Side-chain changes in a minibinder against a PadR transcription regulator

The surface that this 80-residue minibinder covered on its target, a transcription regulator PadR N-terminal domain-containing protein, was built from helices and the loops beside them. The helices presented two tyrosines, a methionine, a glutamine, a glutamate and a patch of alanine and glycine, while the loops added a histidine, a lysine and two adjacent arginines.

Target sequence: MAKTTDLPLTETTFYILLVLTQPLHGYGAMQAIEKLSDGRVKMAAGTMYGAIENLLKSKWIKEVPSTDKRRRVYQITPAGQQILTAETQRLRQLSQLAQQFGY

Starting binder sequence: SDANTSLEEREEAARRVMFQPGKAVDALIDELGMSEKKALAAAEKIMKKAARESKSLSEAVKVFRKLNAEYIAKEKKAQQ

A model of the two together, with the target as the first chain:
């Protein structure tokens, strides 16, 4: 169950959860984020792996089986999907509010 | 000439090679047996060094490739 106290997500966490809706290894996720952000978000390895460790601890992502143990593969969990949905709703509401002010 | 490139631009040029399939990060993993986390950290250090030691985008790429190959050769010798 997603908790509102877990929001807002950092932009980094939001992107990581989004790209891990498909199974990816760590630098595969970094590349996917860079592509989705049109080069705007270039994540350092330390930032990526620190976020992965936190997301594993929160159980928002899990490690999945891989044939190459040196390239660990991760994927979003149902709990992670719930928090991603909640954050998306929060952002949509903020965008709609901003539009009422002419932004 | 080299006044037209920033350190950040040279880092970006080297970063693109870092992620090419079969290159830098992949090579560190496959040839040295490094974990992905360690390979990325090593490749990032090499990328930043290449940017600092170069004066253009093309030189940053060339220096990066040279430093990465030297790192692999040195580490393979140390593993013997």
């Amino acid at each position: 169950m997603a908790k509102t106290t877990d929001l807002p997500l950092t932009e980094t966490t939001f992107y990581i959860l989004l790209v891990l809706t498909q199974p990816l290894h760590g630098y595969g996720a970094m590349q996917a984020i860079e592509k989705l952000s049109d080069g705007r978000v270039k994540m350092a390895a330390g930032t990526m792996y620190g976020a992965i460790e936190n997301l594993l601890k929160s159980k928002w992502i899990k490690e999945v089986p891989s044939t190459d143990k040196r390239r660990r593969v991760y994927q979003i969990t149902p709990a992670g999907q719930q928090i991603l949905t909640a954050e998306t709703q929060r952002l949509r509401q903020l965008s709609q509010l901003a539009q009422q002010f002419g932004y | 000439s080299d006044a037209n490139t920033s350190l950040e631009e040279r880092e970006e040029a080297a970063r693109r090679v870092m992620f090419q399939p079969g290159k830098a990060v992949d090579a560190l993993i496959d040839e040295l047996g490094m974990s992905e986390k360690k390979a990325l950290a090593a490749a990032e250090k090499i990328m930043k060094k290449a940017a600092r030691e170069s004066k253009s985008l093309s030189e940053a790429v060339k220096v990066f490739r040279k430093l990465n190959a030297e790192y692999i050769a040195k580490e393979k010798k140390a593993q013997q």

All structures and outcomes here came from a structural model, so they are plausible predictions that no experiment has checked.

At the start, the binder's first helix lay against target Tyr27, Met30, Gln31, Glu34 and Lys42. Its second faced target Tyr27, Arg70 and Arg71, and its third ran from target His25 past Tyr49 to Ala45. Each round was built on, and compared with, the best design so far, called the template.

Round 1 made the change R15E in the first helix, where binder Arg15 formed a salt bridge with target Glu34 and a hydrogen bond to the backbone of target Met43. Predicted affinity fell, and the variant could not be placed reliably on the target. Reversing the charge probably turned an attraction to Glu34 into a repulsion. The arginine stayed.

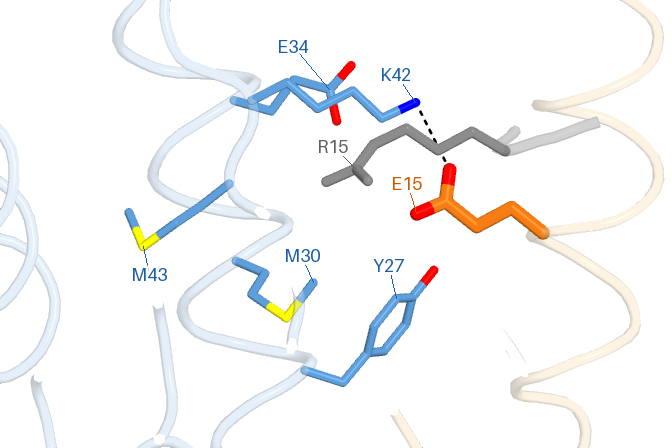
R15E near target Glu34, Lys42 and Met43, with the old side chain in gray, the new one in orange and target residues in blue. These views use one predicted model apiece and draw its polar contacts as dashes; a bond that most other predictions lack is treated as absent in the text.

In round 2, L40K replaced a third-helix leucine that rested against target Tyr27, Met30 and Tyr49. The fall in predicted affinity was large, and no dependable binding arrangement emerged. A lysine there would presumably have to bury its charge among aromatic and sulfur-containing side chains with no acidic partner. The template was unchanged.

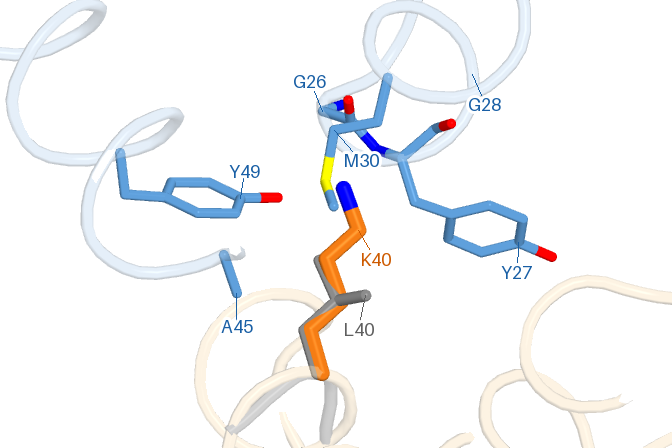
L40K laid onto the template's pose, with target Tyr27, Met30, Ala45 and Tyr49.

Round 3 tried G33D in the loop between the binder's second and third helices, where the glycine only grazed target Arg70. Predicted affinity rose. The aspartate formed a salt bridge with Arg70, the likely source of the gain. Elsewhere, target Tyr27 traded a hydrogen bond with binder Asp26 for one with the backbone of binder Phe19, and binder Glu36 settled against target Arg71. G33D was carried forward.

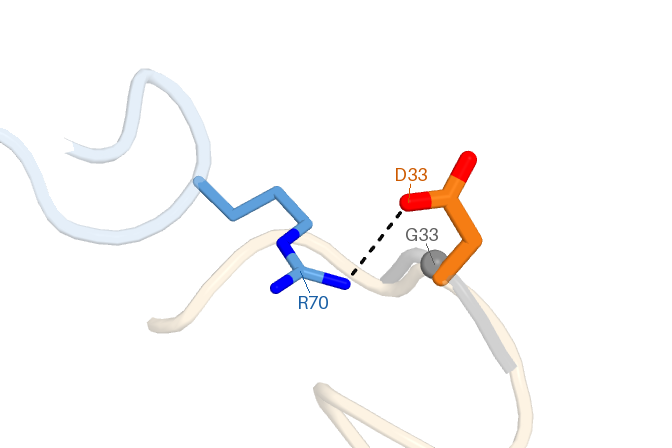
G33D beside target Arg70.

F19G, in round 4, removed a first-helix ring that lay across target Tyr27, Met30 and Gln31. Predicted affinity rose sharply, and this variant became the template. Glycine kept the backbone hydrogen bond to Tyr27 and gave up all the packing, so the contacts do not explain the gain. One possibility is that the ring had crowded the approach of the binder's main chain.

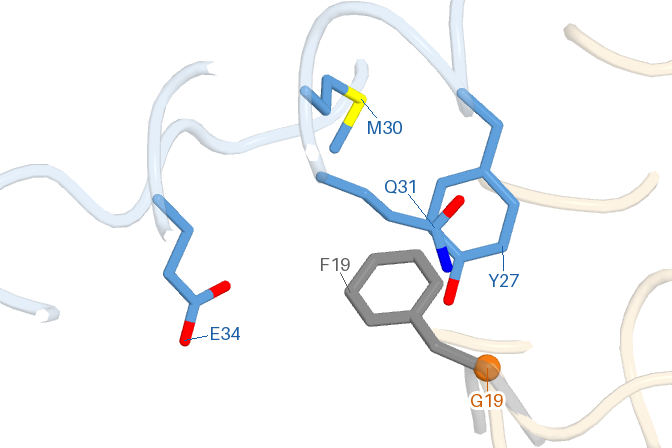
F19G with target Tyr27, Met30, Gln31 and Glu34.

Round 5 introduced E36L near the beginning of the third helix. Binder Glu36 hydrogen-bonded to target His25 and Tyr49 and to the backbone of target Gly26 and Tyr27. It also leaned on target Arg71 and shared a main-chain hydrogen bond with target Arg70. Predicted affinity fell steeply, leaving no trustworthy model of the complex. Leucine has similar bulk, but its side chain cannot accept hydrogen bonds, so the polar network was probably lost. The glutamate was retained.

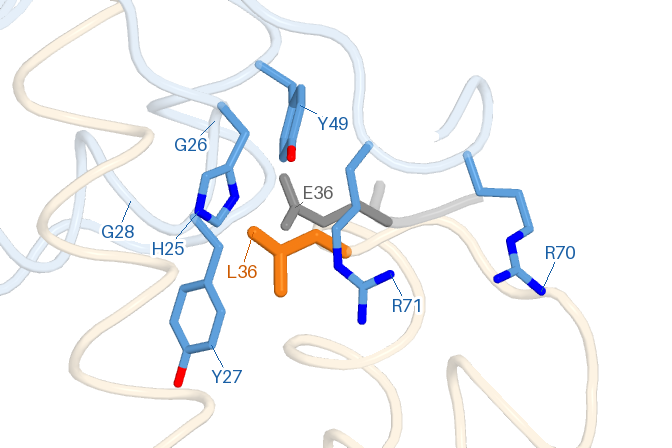
E36L laid onto the template's pose, among target His25, Gly26, Tyr27, Tyr49, Arg70 and Arg71.

Round 6 returned to the binder's loop with D33R, replacing the aspartate that paired with target Arg70. This brought a fall in predicted affinity. The new arginine touched Arg70, but put two positive charges together, and binder Asp30 lost its own salt bridge to that residue. With aspartate ahead of both glycine and arginine, complementary charge seemed to be what counted, and Asp33 stayed.

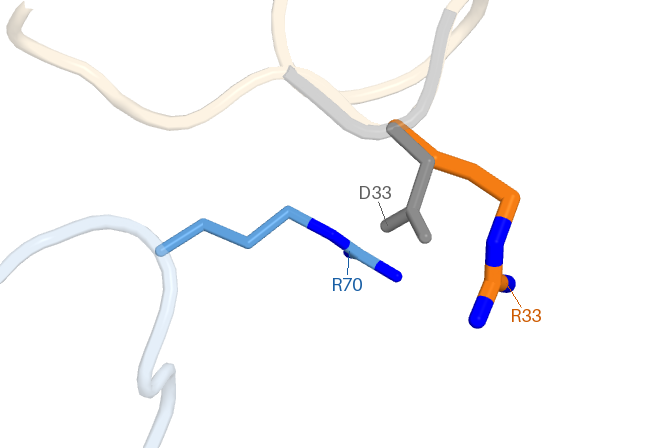
D33R beside target Arg70.

Round 7 combined two changes, D26Q/K37F. In the second helix, binder Asp26 formed a salt bridge with target Arg71, and in the third, binder Lys37 lay along target Tyr49. Predicted affinity fell a long way, and neither change was kept. The glutamine held Arg71 by a hydrogen bond alone, the phenylalanine still met Tyr49, and binder Leu40 lost touch with target Ala45. Giving up the charge pair was a plausible cost, although it could not be separated from the effect of the new ring.

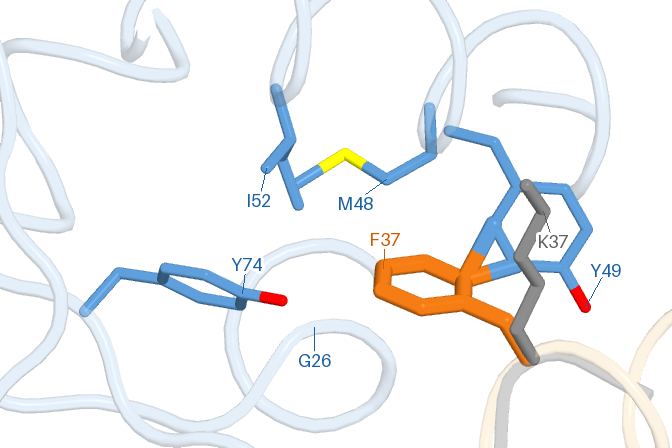
K37F with target Met48, Tyr49, Ile52 and Tyr74.

In round 8, L40V/A41F altered neighbors in the third helix. Binder Leu40 contacted target Tyr27, Met30, Ala45 and Tyr49, whereas binder Ala41 scarcely reached Ala45. Predicted affinity rose, and both changes entered the template. Valine kept the leucine's partners except Ala45, while phenylalanine spread over target Ala45, Gly46 and Tyr49. Binder Glu36 also gained a salt bridge with target Arg71. Alanine and glycine leave a helix surface open to a flat ring, which may explain the gain, but neither change was tested alone.

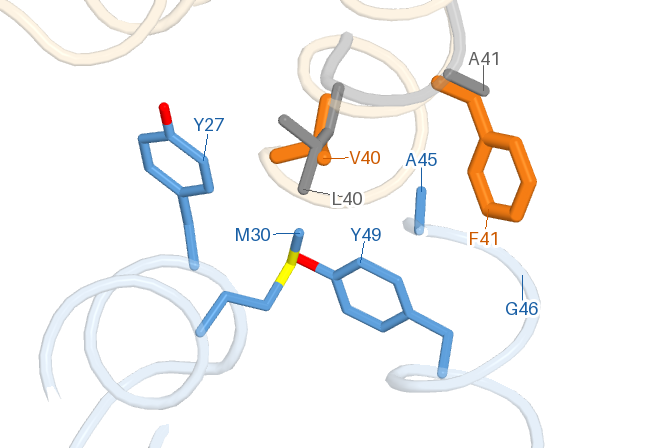
L40V/A41F with target Tyr27, Met30, Ala45, Gly46 and Tyr49.

Round 9 put V25R into the second helix, at a valine that sat against target Tyr27. A large fall in predicted affinity followed. The arginine still reached Tyr27, but its charge came close to target Arg71, which lost its salt bridge with binder Glu36 and paired with binder Asp30. Repulsion at this basic loop was the likely cause, and the valine remained.

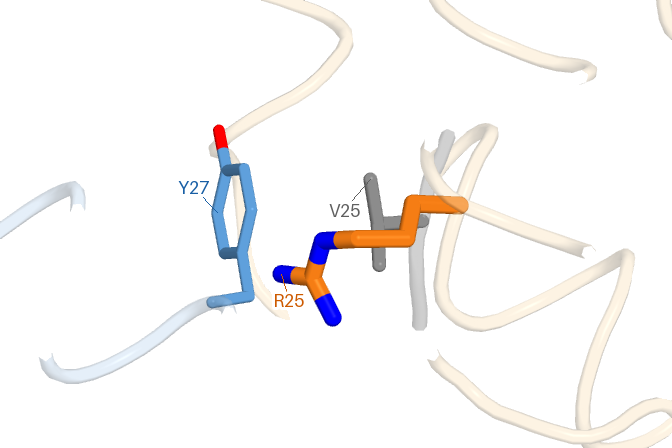
V25R beside target Tyr27.

Round 10 tested G19Y/K37M. The backbone of binder Gly19 now hydrogen-bonded to target Tyr27 and Gln31, and binder Lys37 still rested on target Tyr49. Predicted affinity fell heavily, so the pair was set aside. Methionine preserved the Tyr49 contact. The new tyrosine pressed against Tyr27 and Gln31, but the backbone bond to Tyr27 disappeared, as did the contact between binder Met18 and that ring. Together with round 4, this suggested that an aromatic side chain at binder position 19 obstructed a close fit.

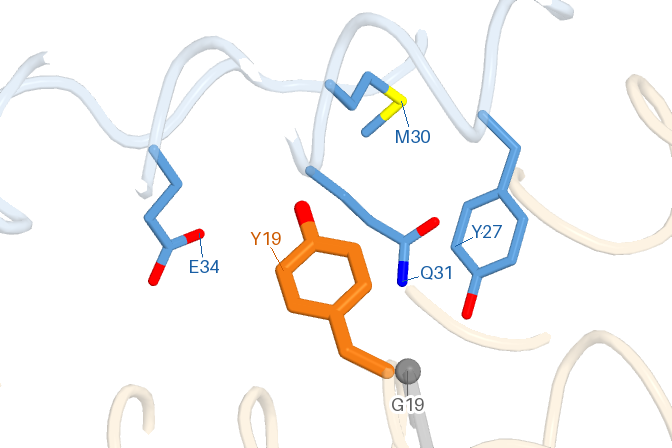
G19Y with target Tyr27, Met30, Gln31 and Glu34.

E44D, in round 11, shortened a third-helix glutamate that touched target Ala45 and hydrogen-bonded to its backbone. Predicted affinity fell. The aspartate made only glancing contact with Ala45. Since the charge was the same, the missing methylene probably left the carboxylate short of its partner, and the template kept Glu44.

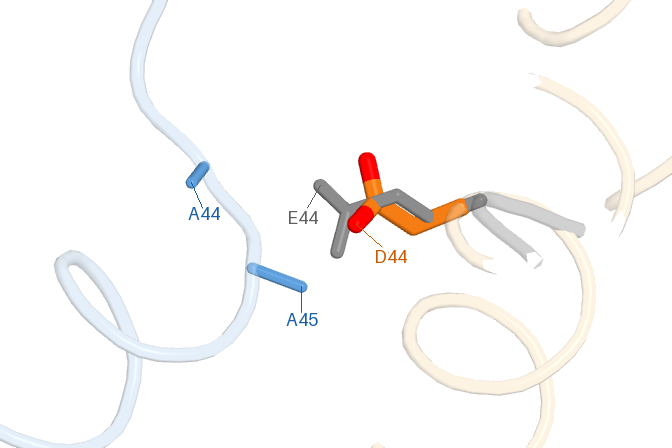
E44D near target Ala44 and Ala45.

Round 12 made the change I29Q in the second helix, where the isoleucine nestled against target Arg70 and Arg71 and its backbone hydrogen-bonded to Arg70. The result was a fall in predicted affinity. Glutamine preserved the backbone bond but lost the packing, and the salt bridge from binder Asp33 to Arg70 went too. The isoleucine, which was retained, may have supported the arginines' hydrocarbon stems and so positioned their charged ends.

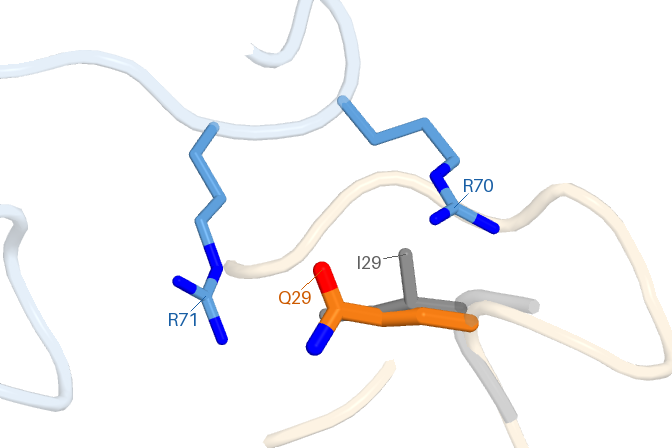
I29Q with target Arg70 and Arg71.

In round 13, E36S replaced the binder glutamate that linked target His25, Tyr49, Arg71 and the backbone of Gly26 and Tyr27. Predicted affinity fell sharply, and the change was dropped. Serine bonded to the backbone of target Arg70 and touched Arg71, but the other hydrogen bonds and the salt bridge were gone. Farther off, binder Arg15 left target Lys42, and binder Glu44 met target Ala44. Taken with the leucine variant, this implied that the site needed both the reach and the carboxylate of glutamate.

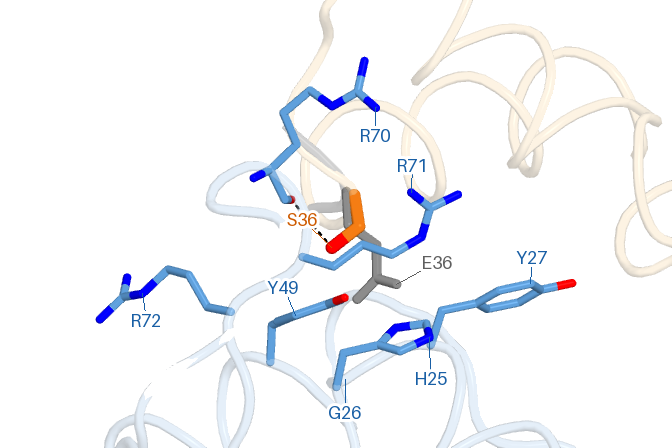
E36S among target His25, Gly26, Tyr27, Tyr49, Arg70 and Arg71.

Round 14 tried E12R/F41D. Binder Glu12, in the first helix, lay against target Lys42, and binder Phe41 covered target Ala45, Gly46 and Tyr49. Predicted affinity fell by a wide margin. The arginine found no lasting partner, and the aspartate merely brushed Ala45. Among other shifts, binder Arg15 lost Lys42, binder Glu36 lost target Arg71, and binder Asp30 paired with Arg71 while nearing the like charge of target Asp68. Both the missing ring and a positive charge near Lys42 could have contributed, and neither change was adopted.

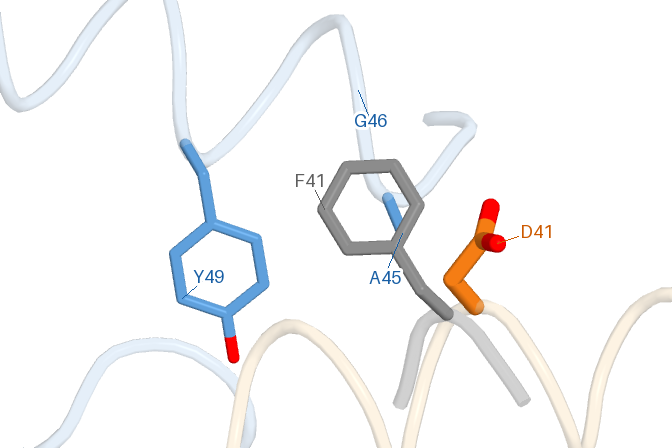
F41D with target Ala45, Gly46 and Tyr49.

Round 15 introduced A24G in the loop before the binder's second helix, where the alanine made no persistent contact with the target. Predicted affinity rose, and the change joined the template. Glycine made no persistent contact either, so the interface offered no explanation. It may have eased the turn, since glycine tolerates backbone angles that strain other residues.

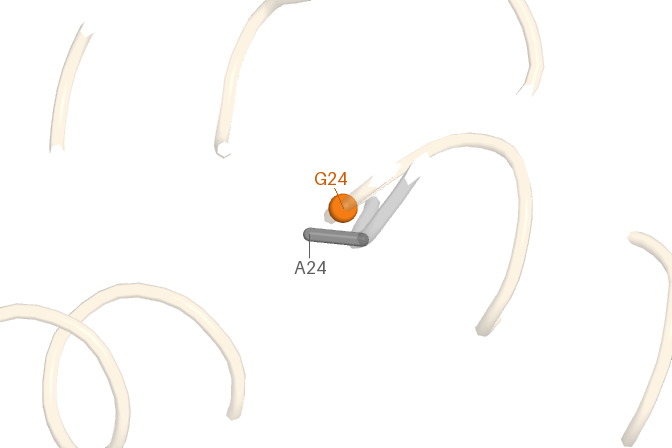
A24G, with no target residue near enough to be drawn.

Round 16 took K37M by itself, at the binder lysine lying on target Tyr49. Predicted affinity was essentially unchanged, and the lysine stayed. Methionine made the same contact, while binder Asp33 picked up a salt bridge with target Lys69 to no evident benefit. This pointed to G19Y as the main cause of the fall in round 10.

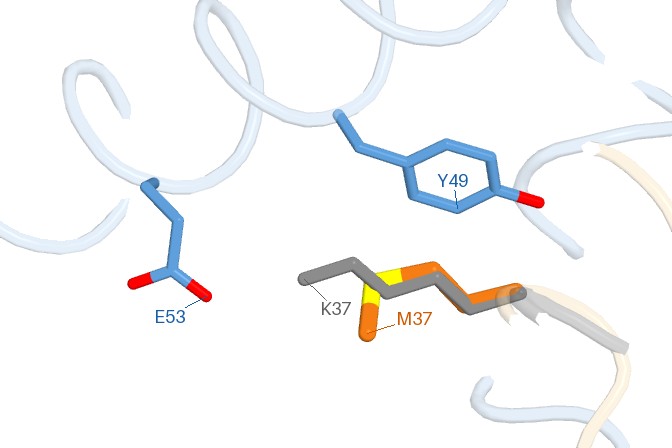
K37M near target Tyr49 and Glu53.

In round 17, K37R exchanged that same lysine on target Tyr49 for another basic residue. Predicted affinity held about level, leaving the template as it was. Arginine also lay against Tyr49, although binder Glu36 lost its hydrogen bond to that tyrosine. Lysine, methionine and arginine all offer a long, flexible stem, which seemed to matter more here than charge.

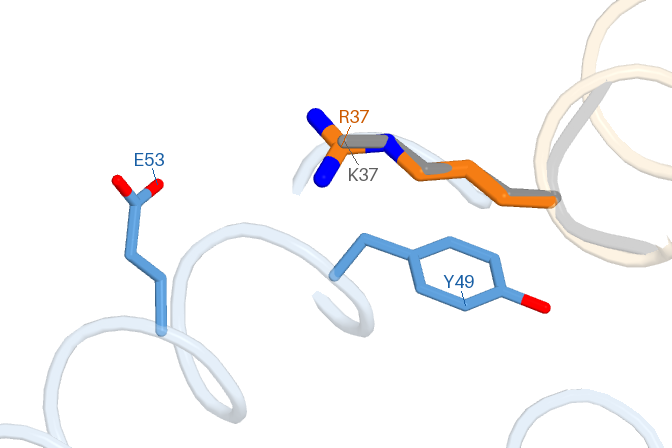
K37R near target Tyr49 and Glu53.

The best design overall was the template from round 15, carrying F19G/A24G/G33D/L40V/A41F. Its predicted affinity had risen far above that of the start, and its interface was modelled with confidence.

Final binder sequence: SDANTSLEEREEAARRVMGQPGKGVDALIDELDMSEKKAVFAAEKIMKKAARESKSLSEAVKVFRKLNAEYIAKEKKAQQ

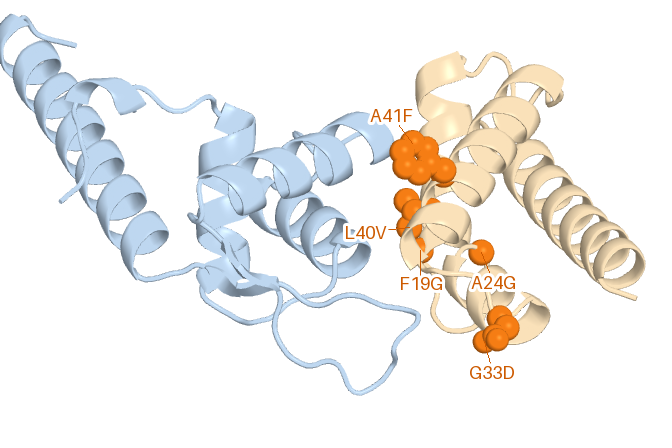
The whole final complex, with the target in pale blue, the binder in pale orange and the side chains that differ from the start as orange spheres.

Against this target, the predictions favored a third helix anchored by binder Glu36, bonded to target His25, Tyr49, Arg71 and the backbone of Gly26 and Tyr27. Along the same helix they favored nonpolar side chains at 40 and 41, best as valine and phenylalanine together, over the surface from target Tyr27 and Met30 to Ala45, Gly46 and Tyr49. Binder position 44 did better with a glutamate long enough to reach the Ala45 backbone. Position 37 accepted lysine, methionine or arginine, while phenylalanine there was never judged alone.

Around target Arg70 and Arg71, the predictions preferred binder Ile29 surrounded by acids, most clearly Asp33 and possibly Asp26. Elsewhere in the binder they favored arginine over glutamate at 15, glycine at 19, where the backbone met target Tyr27 and Gln31, and glycine in the loop at 24. Predicted affinity was best served by avoiding positive charge at binder positions 25 and 33, charge at 40 and probably 41, an aromatic ring at 19, and any replacement that removed the carboxylate at 36.